# Editing a minibinder against a bacterial ChrR-like cupin

The target is a bacterial ChrR-like cupin domain-containing protein.

Target sequence: MMSAVRSVWEMMMAESGFGRFMKDHREFFNALADDGWRAVPGYVGVEEKILSGRFDHPARTGAVTRLSRWAAGASVEHPVSHEWCEEVFLISGTLSIGTASLEARRLEPGTYAVRPAHVEHGPFFTRDGCLMIEFLYYPPAA

Starting binder: SLTPTENLQLLRAQFQLVKENVEKMSPQQVENFKSWLRSFAKKNPQVDAEYALKVAEKFDKKYKEGDYEAAKDYMRELIKYVDKLLQ

Here is the predicted structure of the unmutated complex.
Amino acid sequence: MMSAVRSVWEMMMAESGFGRFMKDHREFFNALADDGWRAVPGYVGVEEKILSGRFDHPARTGAVTRLSRWAAGASVEHPVSHEWCEEVFLISGTLSIGTASLEARRLEPGTYAVRPAHVEHGPFFTRDGCLMIEFLYYPPAA
Amino acid sequence: SLTPTENLQLLRAQFQLVKENVEKMSPQQVENFKSWLRSFAKKNPQVDAEYALKVAEKFDKKYKEGDYEAAKDYMRELIKYVDKLLQ
Repeated sequence: MMSAVRSVWEMMMAESGFGRFMKDHREFFNALADDGWRAVPGYVGVEEKILSGRFDHPARTGAVTRLSRWAAGASVEHPVSHEWCEEVFLISGTLSIGTASLEARRLEPGTYAVRPAHVEHGPFFTRDGCLMIEFLYYPPAA
Repeated sequence: SLTPTENLQLLRAQFQLVKENVEKMSPQQVENFKSWLRSFAKKNPQVDAEYALKVAEKFDKKYKEGDYEAAKDYMRELIKYVDKLLQ
């Protein structure tokens, strides 16, 4: 039994099915539980909770799925771009494009975006806070 | 709105967070940190903007070189600076 179980486990680890996305299989769990939230360096008022995956930035590989929560008044005051693709879904609250003094558009829950690498987006702010899920990944074809 | 002391405590907390996470930060997070610091220093005249941003550029250079220990040293310098302002 131990030998057979070890064989199956070794095969599963060798063939994760995620390839270069660097994720681990995890069945259903409560993503909204209170544990695992971390402040995001350089983003005052923004916390993230990694649900799966990791990046290897020097190798330009990997994928991360995370929750982001923004406290009321949090902002990114300039447009941003990056070398990975991004999909984002606004779960609750609101997120505005622009700055607090020059709001261009207010995004409501249910808003979705998919961006290829290098596309500039933002600036952003939230007046009352928001929660979103993000799917971040280096392009698979390279 | 935050008091001057509370703003300095916020600044210190950001420098500490960057120092603790430099190896895991993305280039985009470093750029956003510098932009945030520039805006923060404009709003908080008790902070020497030219000095703080100069040290942050040295941090960014070491970060880009992969010299994370030297990058952390620049954050320690900024933390000491803020601690002096808090006295």

All structures and effects on binding described here come from computation, not from measurement.

## Variant 1: isoleucine for Gln14, glutamate for Ser35

With isoleucine in place of Gln14 and glutamate in place of Ser35, the binder's predicted affinity is about unchanged. Gln14, on its first helix, originally hydrogen-bonds to the backbone of target Gly42 and rests against target Val44. Ser35, on the second helix, hydrogen-bonds to target His78.

The variant docks differently, with Ile14 against target Val8 and Met12 and Glu35 lacking a consistent partner. The similar outcome therefore says little about how these residues suit the original site. The starting design remains the running best.

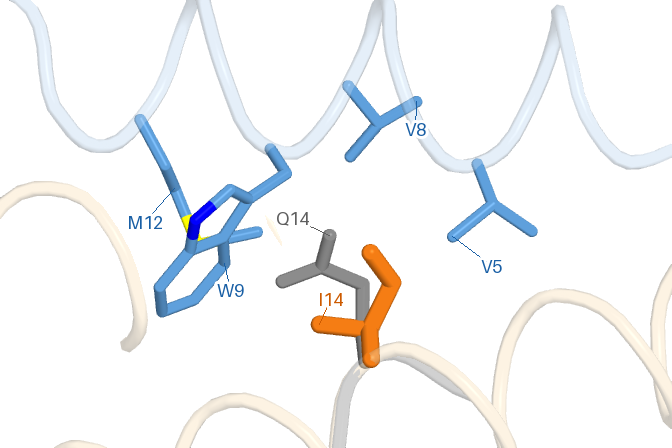
Isoleucine in place of Gln14 near target Val8, Trp9 and Met12, with the old side chain gray, the new one orange and target residues blue. These views use one predicted model apiece and draw its polar contacts as dashes; the text counts only contacts that most of the models share.

## Variant 2: tyrosine for Asn32

Tyrosine in place of Asn32 makes predicted affinity fall sharply. From the binder's second helix, Asn32 hydrogen-bonds to the backbone of target Gly42 and lies against target Tyr43. The variant cannot be placed reliably on the target, perhaps because a bulky ring does not fit where a short amide approaches the main chain.

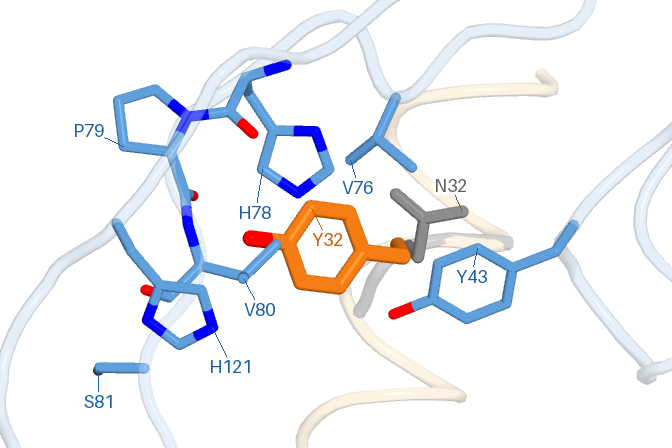
Tyrosine in place of Asn32, with target Tyr43, Val76, His78 and Val80.

## Variant 3: isoleucine for Gln14

On its own, isoleucine in place of Gln14 leaves predicted affinity roughly level. The binder again adopts another pose, exchanging this position's contacts with target Gly42 and Val44 for target Val8 and Met12. This edit is thus enough to move it, plausibly because the new hydrophobic side chain favors that nonpolar patch. It is not carried forward.

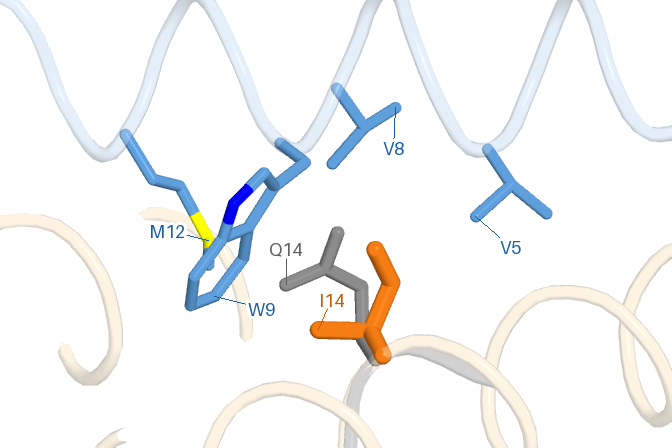
Isoleucine in place of Gln14, with target Val5, Val8, Trp9 and Met12.

## Variant 4: tyrosine for Ser26, isoleucine for Gln29

Predicted affinity falls steeply with tyrosine in place of Ser26 and isoleucine in place of Gln29. Ser26, in the loop between the binder's first two helices, touches target His57 and Trp84, while Gln29, early in the second helix, leans on target Tyr43. No dependable pose emerges for the pair. Crowding at the loop or loss of the long, polar glutamine could each be responsible.

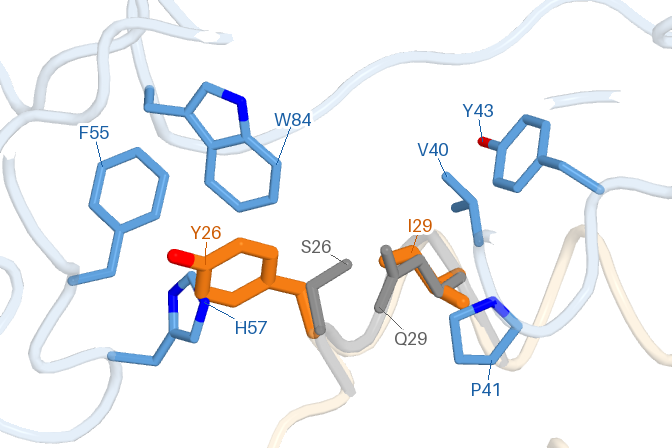
Tyrosine in place of Ser26 and isoleucine in place of Gln29, with target Pro41, Tyr43, His57 and Trp84.

## Variant 5: methionine for Ser26, leucine for Ser35

With methionine in place of Ser26 and leucine in place of Ser35, predicted affinity rises. Met26 only grazes target Trp84 and gives up the serine's contact with target His57. Leu35 trades a hydrogen bond to target His78 for packing against target Glu77 and His78.

Elsewhere, binder Gln28 and Gln29 gain hydrogen bonds to the backbone of target Ser81 and Pro41, respectively. Binder Gln14 loses its bond to target Gly42, and Gln28 comes away from target His82. The new backbone bonds may explain the gain, though neither edit can be credited alone. Both enter the running best.

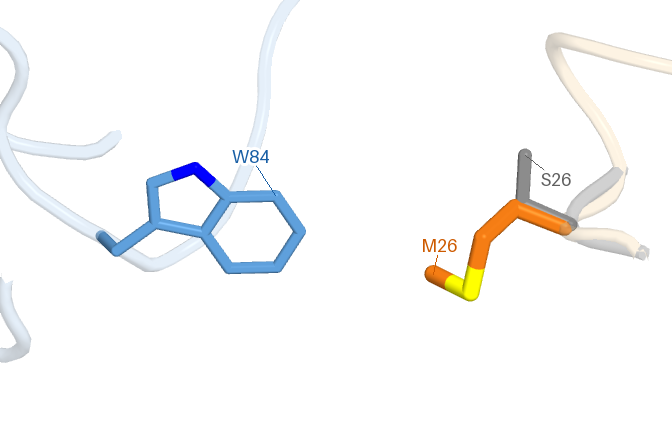
Methionine in place of Ser26, with target Trp84.

## Variant 6: valine for Gln14, histidine for Gln28

Valine in place of Gln14, together with histidine in place of Gln28, brings a fall in predicted affinity. In the running best, Gln14 touches target Val44 and Gln28, on the second helix, bonds to the backbone of target Ser81. The variant sits elsewhere: Val14 meets target Val8 and Met12, and His28 hydrogen-bonds to the backbone of target Ala14 and Ser16. A branched hydrophobic residue at binder position 14 again accompanies a move to this patch.

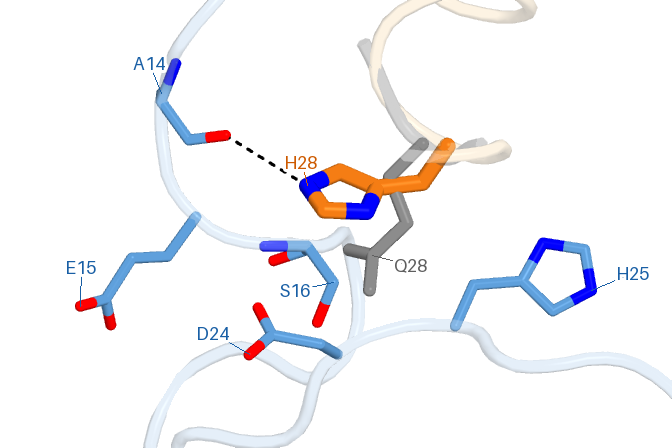
Histidine in place of Gln28, with target Ala14, Glu15 and Ser16.

## Variant 7: isoleucine for Gln29, glutamate for Asn32

Combining isoleucine in place of Gln29 with glutamate in place of Asn32 causes a large fall in predicted affinity. Gln29 normally bonds to the backbone of target Pro41 and lies on target Tyr43. Asn32 by now bridges the backbones of target Gly42 and Glu77, nestled among target Tyr43, Val76 and His78.

The variant has no trustworthy pose. Neither new side chain can ordinarily donate a hydrogen bond, and the glutamate would bring negative charge close to target Glu77, so both edits are suspect.

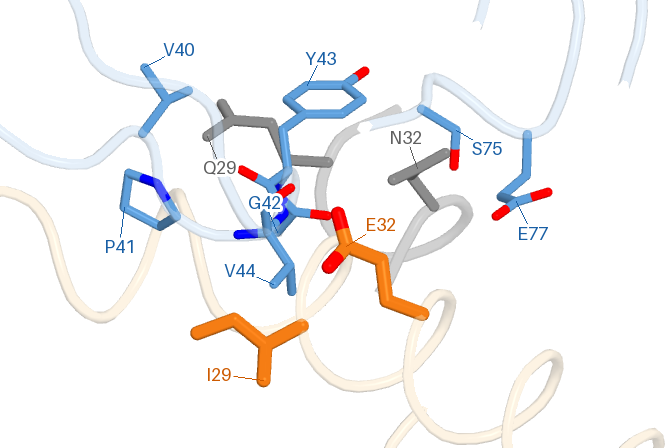
Isoleucine in place of Gln29 and glutamate in place of Asn32, with target Pro41, Gly42, Tyr43 and Glu77.

## Variant 8: leucine for Asn32

Predicted affinity falls heavily with leucine in place of Asn32. The binder finds no convincing placement. Leucine is close to asparagine in size and shape but cannot make its hydrogen bonds to target Gly42 and Glu77. Taken with the tyrosine and glutamate variants, this suggests that the site needs the amide itself.

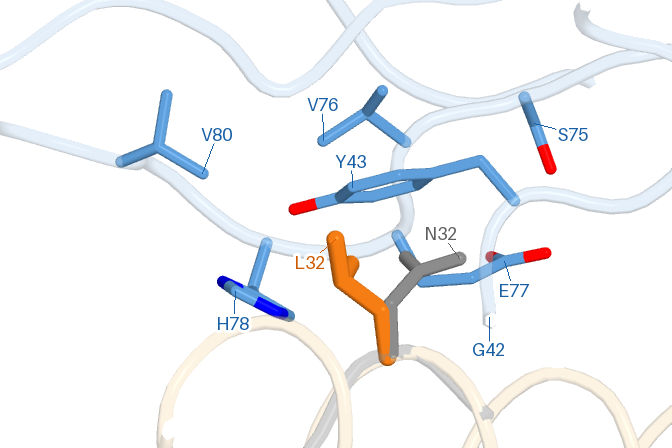
Leucine in place of Asn32, with target Gly42, Tyr43, Glu77 and His78.

## Variant 9: lysine for Glu31

Lysine in place of Glu31 makes predicted affinity rise. Both side chains lie against target His78 from the binder's second helix, so the contacts alone do not explain the gain. Removing a negative charge in the neighborhood of target Glu77 may help. Lys31 joins Met26 and Leu35 in the running best.

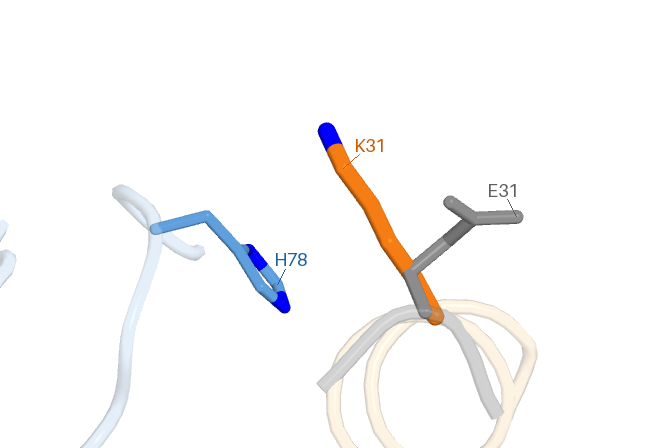
Lysine in place of Glu31, with target His78.

## Variant 10: isoleucine for Met25, glutamate for Gln29

With isoleucine in place of Met25 and glutamate in place of Gln29, predicted affinity falls a long way. In the binder's loop, Ile25 keeps the methionine's contact with target Pro41. Glu29, however, holds neither the bond to that proline's backbone nor the packing against target Tyr43.

The pose shifts: binder Gln14 regains its bond to target Gly42, but binder Asn21 leaves target Pro41, and the backbone of binder Gln28 loses bonds to target Tyr43 and His78. A carboxylate facing a backbone carbonyl is a likely cause, although that edit is not isolated.

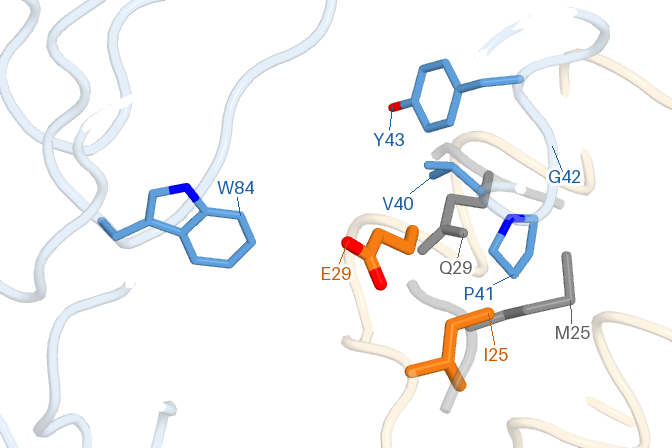
Isoleucine in place of Met25 and glutamate in place of Gln29, with target Pro41, Gly42 and Tyr43.

## Variant 11: arginine for Leu17, glutamate for Asn21

A steep fall in predicted affinity follows arginine in place of Leu17 and glutamate in place of Asn21. On the binder's first helix, Leu17 covers target Ala39 and Pro41, and Asn21 touches the same proline. The variant's position is uncertain, but these small nonpolar target residues probably offer little compensation for stripping water from charged side chains.

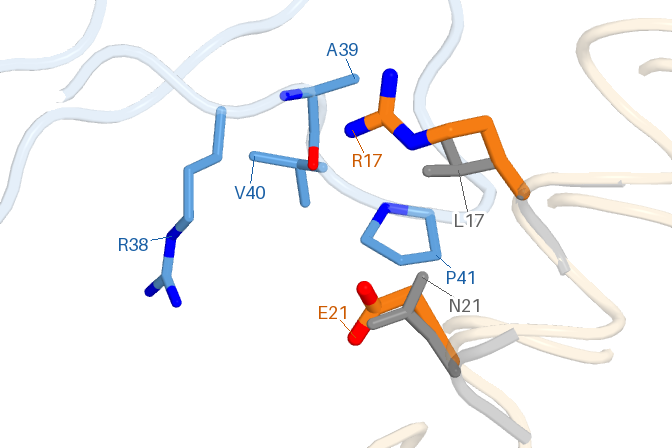
Arginine in place of Leu17 and glutamate in place of Asn21, with target Arg38, Ala39 and Pro41.

## Variant 12: isoleucine for Leu17, phenylalanine for Trp36

With isoleucine in place of Leu17 and phenylalanine in place of Trp36, predicted affinity falls sharply. Leu17 sits on target Ala39 and Pro41, and Trp36 reaches target Val44 from the second helix. Both edits preserve hydrophobic character, yet no reliable complex is predicted. Size or shape presumably matters at one or both positions.

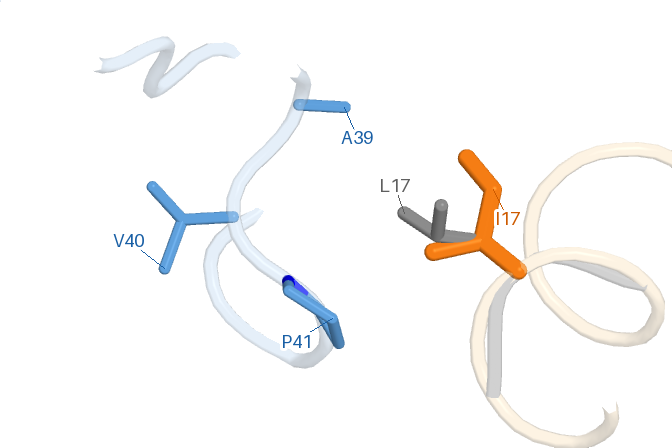
Isoleucine in place of Leu17, with target Ala39, Val40 and Pro41.

## Variant 13: leucine for Lys31, serine for Leu35

Predicted affinity rises greatly with leucine in place of Lys31 and serine in place of Leu35. Leu31 lies against target His78, as the lysine did. Ser35, the starting residue, gives up packing on target Glu77 and His78 and recovers its hydrogen bond to the histidine. The gain comes even though binder Gln28 loses its backbone bonds to target Tyr43 and His78, and binder Asn32 no longer packs against that histidine.

The histidine ring may be best served by a nonpolar neighbor together with a small hydrogen-bonding partner, but the two contributions cannot be separated. This variant becomes the running best.

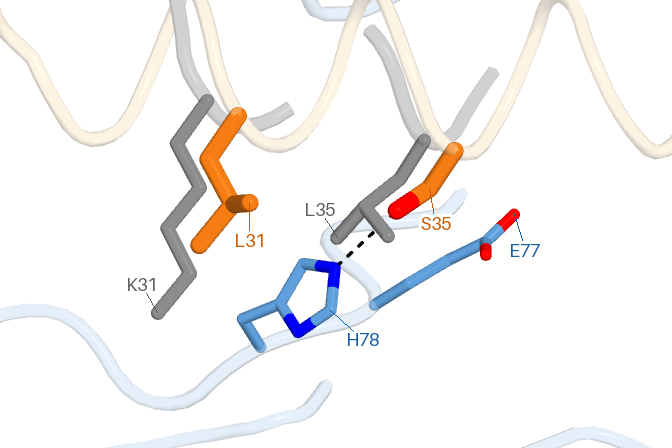
Leucine in place of Lys31 and serine in place of Leu35, with target Glu77 and His78.

## Variant 14: tryptophan for Gln14, lysine for Leu17

Tryptophan in place of Gln14 and lysine in place of Leu17 produce a large fall in predicted affinity. The original residues cover target Val44, Ala39 and Pro41, whereas the replacements yield no well-defined pose. As with arginine, a charge at binder position 17 may suit this nonpolar surface poorly, and the tryptophan could also be too large.

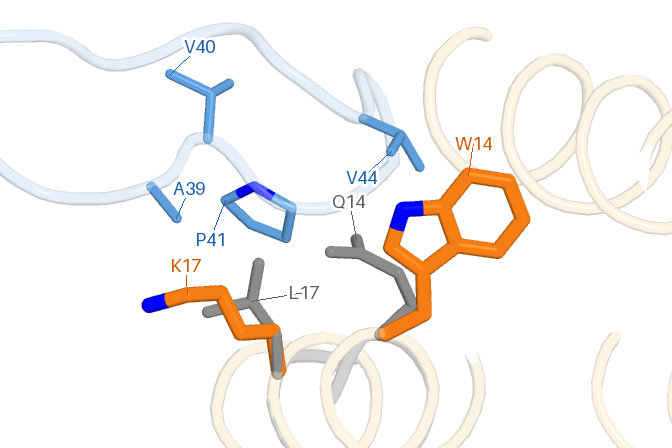
Tryptophan in place of Gln14 and lysine in place of Leu17, with target Ala39, Pro41 and Val44.

## Variant 15: isoleucine for Leu10, valine for Gln14

With isoleucine in place of Leu10 and valine in place of Gln14, predicted affinity falls far below that of the running best. Both original first-helix residues touch target Val44, Leu10 only lightly. The binder now docks differently, with Ile10 on target Met1, Ala4 and Val5, and Val14 on target Met12. The target's N-terminal stretch again seems to act as a competing hydrophobic site.

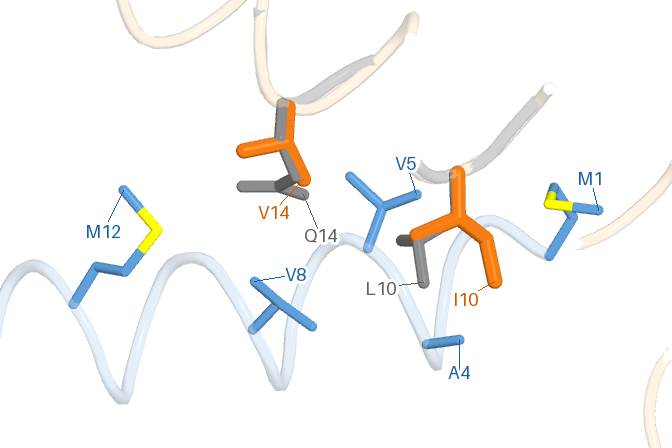
Isoleucine in place of Leu10 and valine in place of Gln14, with target Met1, Ala4, Val5 and Met12.

## Variant 16: isoleucine for Leu17

Predicted affinity holds about steady with isoleucine in place of Leu17. The new side chain covers target Ala39 and Pro41 just as leucine does, and the running best stays as it is. This tolerance points to phenylalanine in place of Trp36, or the combination, as the trouble in variant 12, although binder positions 31 and 35 have changed since then.

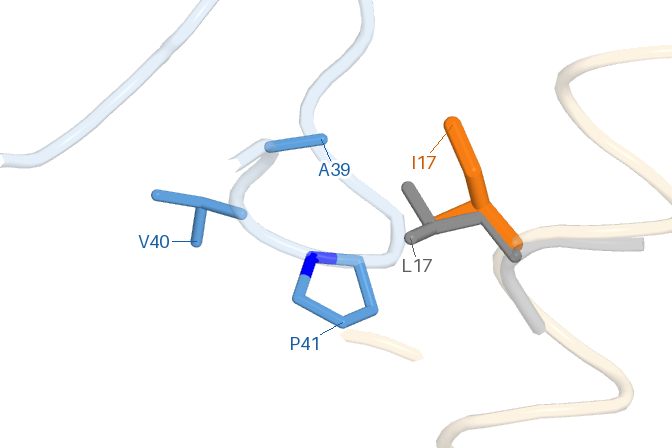
Isoleucine in place of Leu17, beside target Ala39, Val40 and Pro41.

## The overall best design

The best design is variant 13, with predicted affinity far above that of the start and a confidently modelled interface. Its net edits are methionine in place of Ser26 and leucine in place of Glu31.

Final binder: SLTPTENLQLLRAQFQLVKENVEKMMPQQVLNFKSWLRSFAKKNPQVDAEYALKVAEKFDKKYKEGDYEAAKDYMRELIKYVDKLLQ

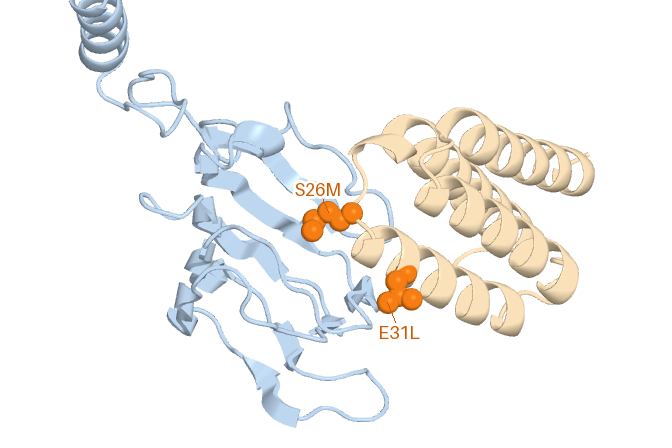
The final complex, with the target pale blue, the binder pale orange and the side chains that differ from the start as orange spheres.

## What this target wants from a binder

The predictions favor neutral amides that hydrogen-bond to the target's backbone. Binder Asn32 is central, linking target Gly42, Ser75 and Glu77, while binder Gln29 and Gln28 reach target Pro41 and Ser81. Every variant replacing one of these loses predicted affinity, though only Asn32 is tested alone.

Around these bonds, the predictions favor mostly nonpolar cover: leucine or isoleucine at binder position 17 over target Ala39 and Pro41, binder Met25 on that proline, binder Trp36 on target Val44, and binder Met26 on target Trp84. At target His78, the preferred pairing is binder Leu31 for packing and Ser35 for a hydrogen bond.

They argue for keeping binder Gln14, since variants with isoleucine or valine there move to the target's N-terminal patch without benefit. On the evidence of paired edits, they also discourage positive charge at binder position 17, glutamate at 21, 29 or 32, and a smaller ring at 36.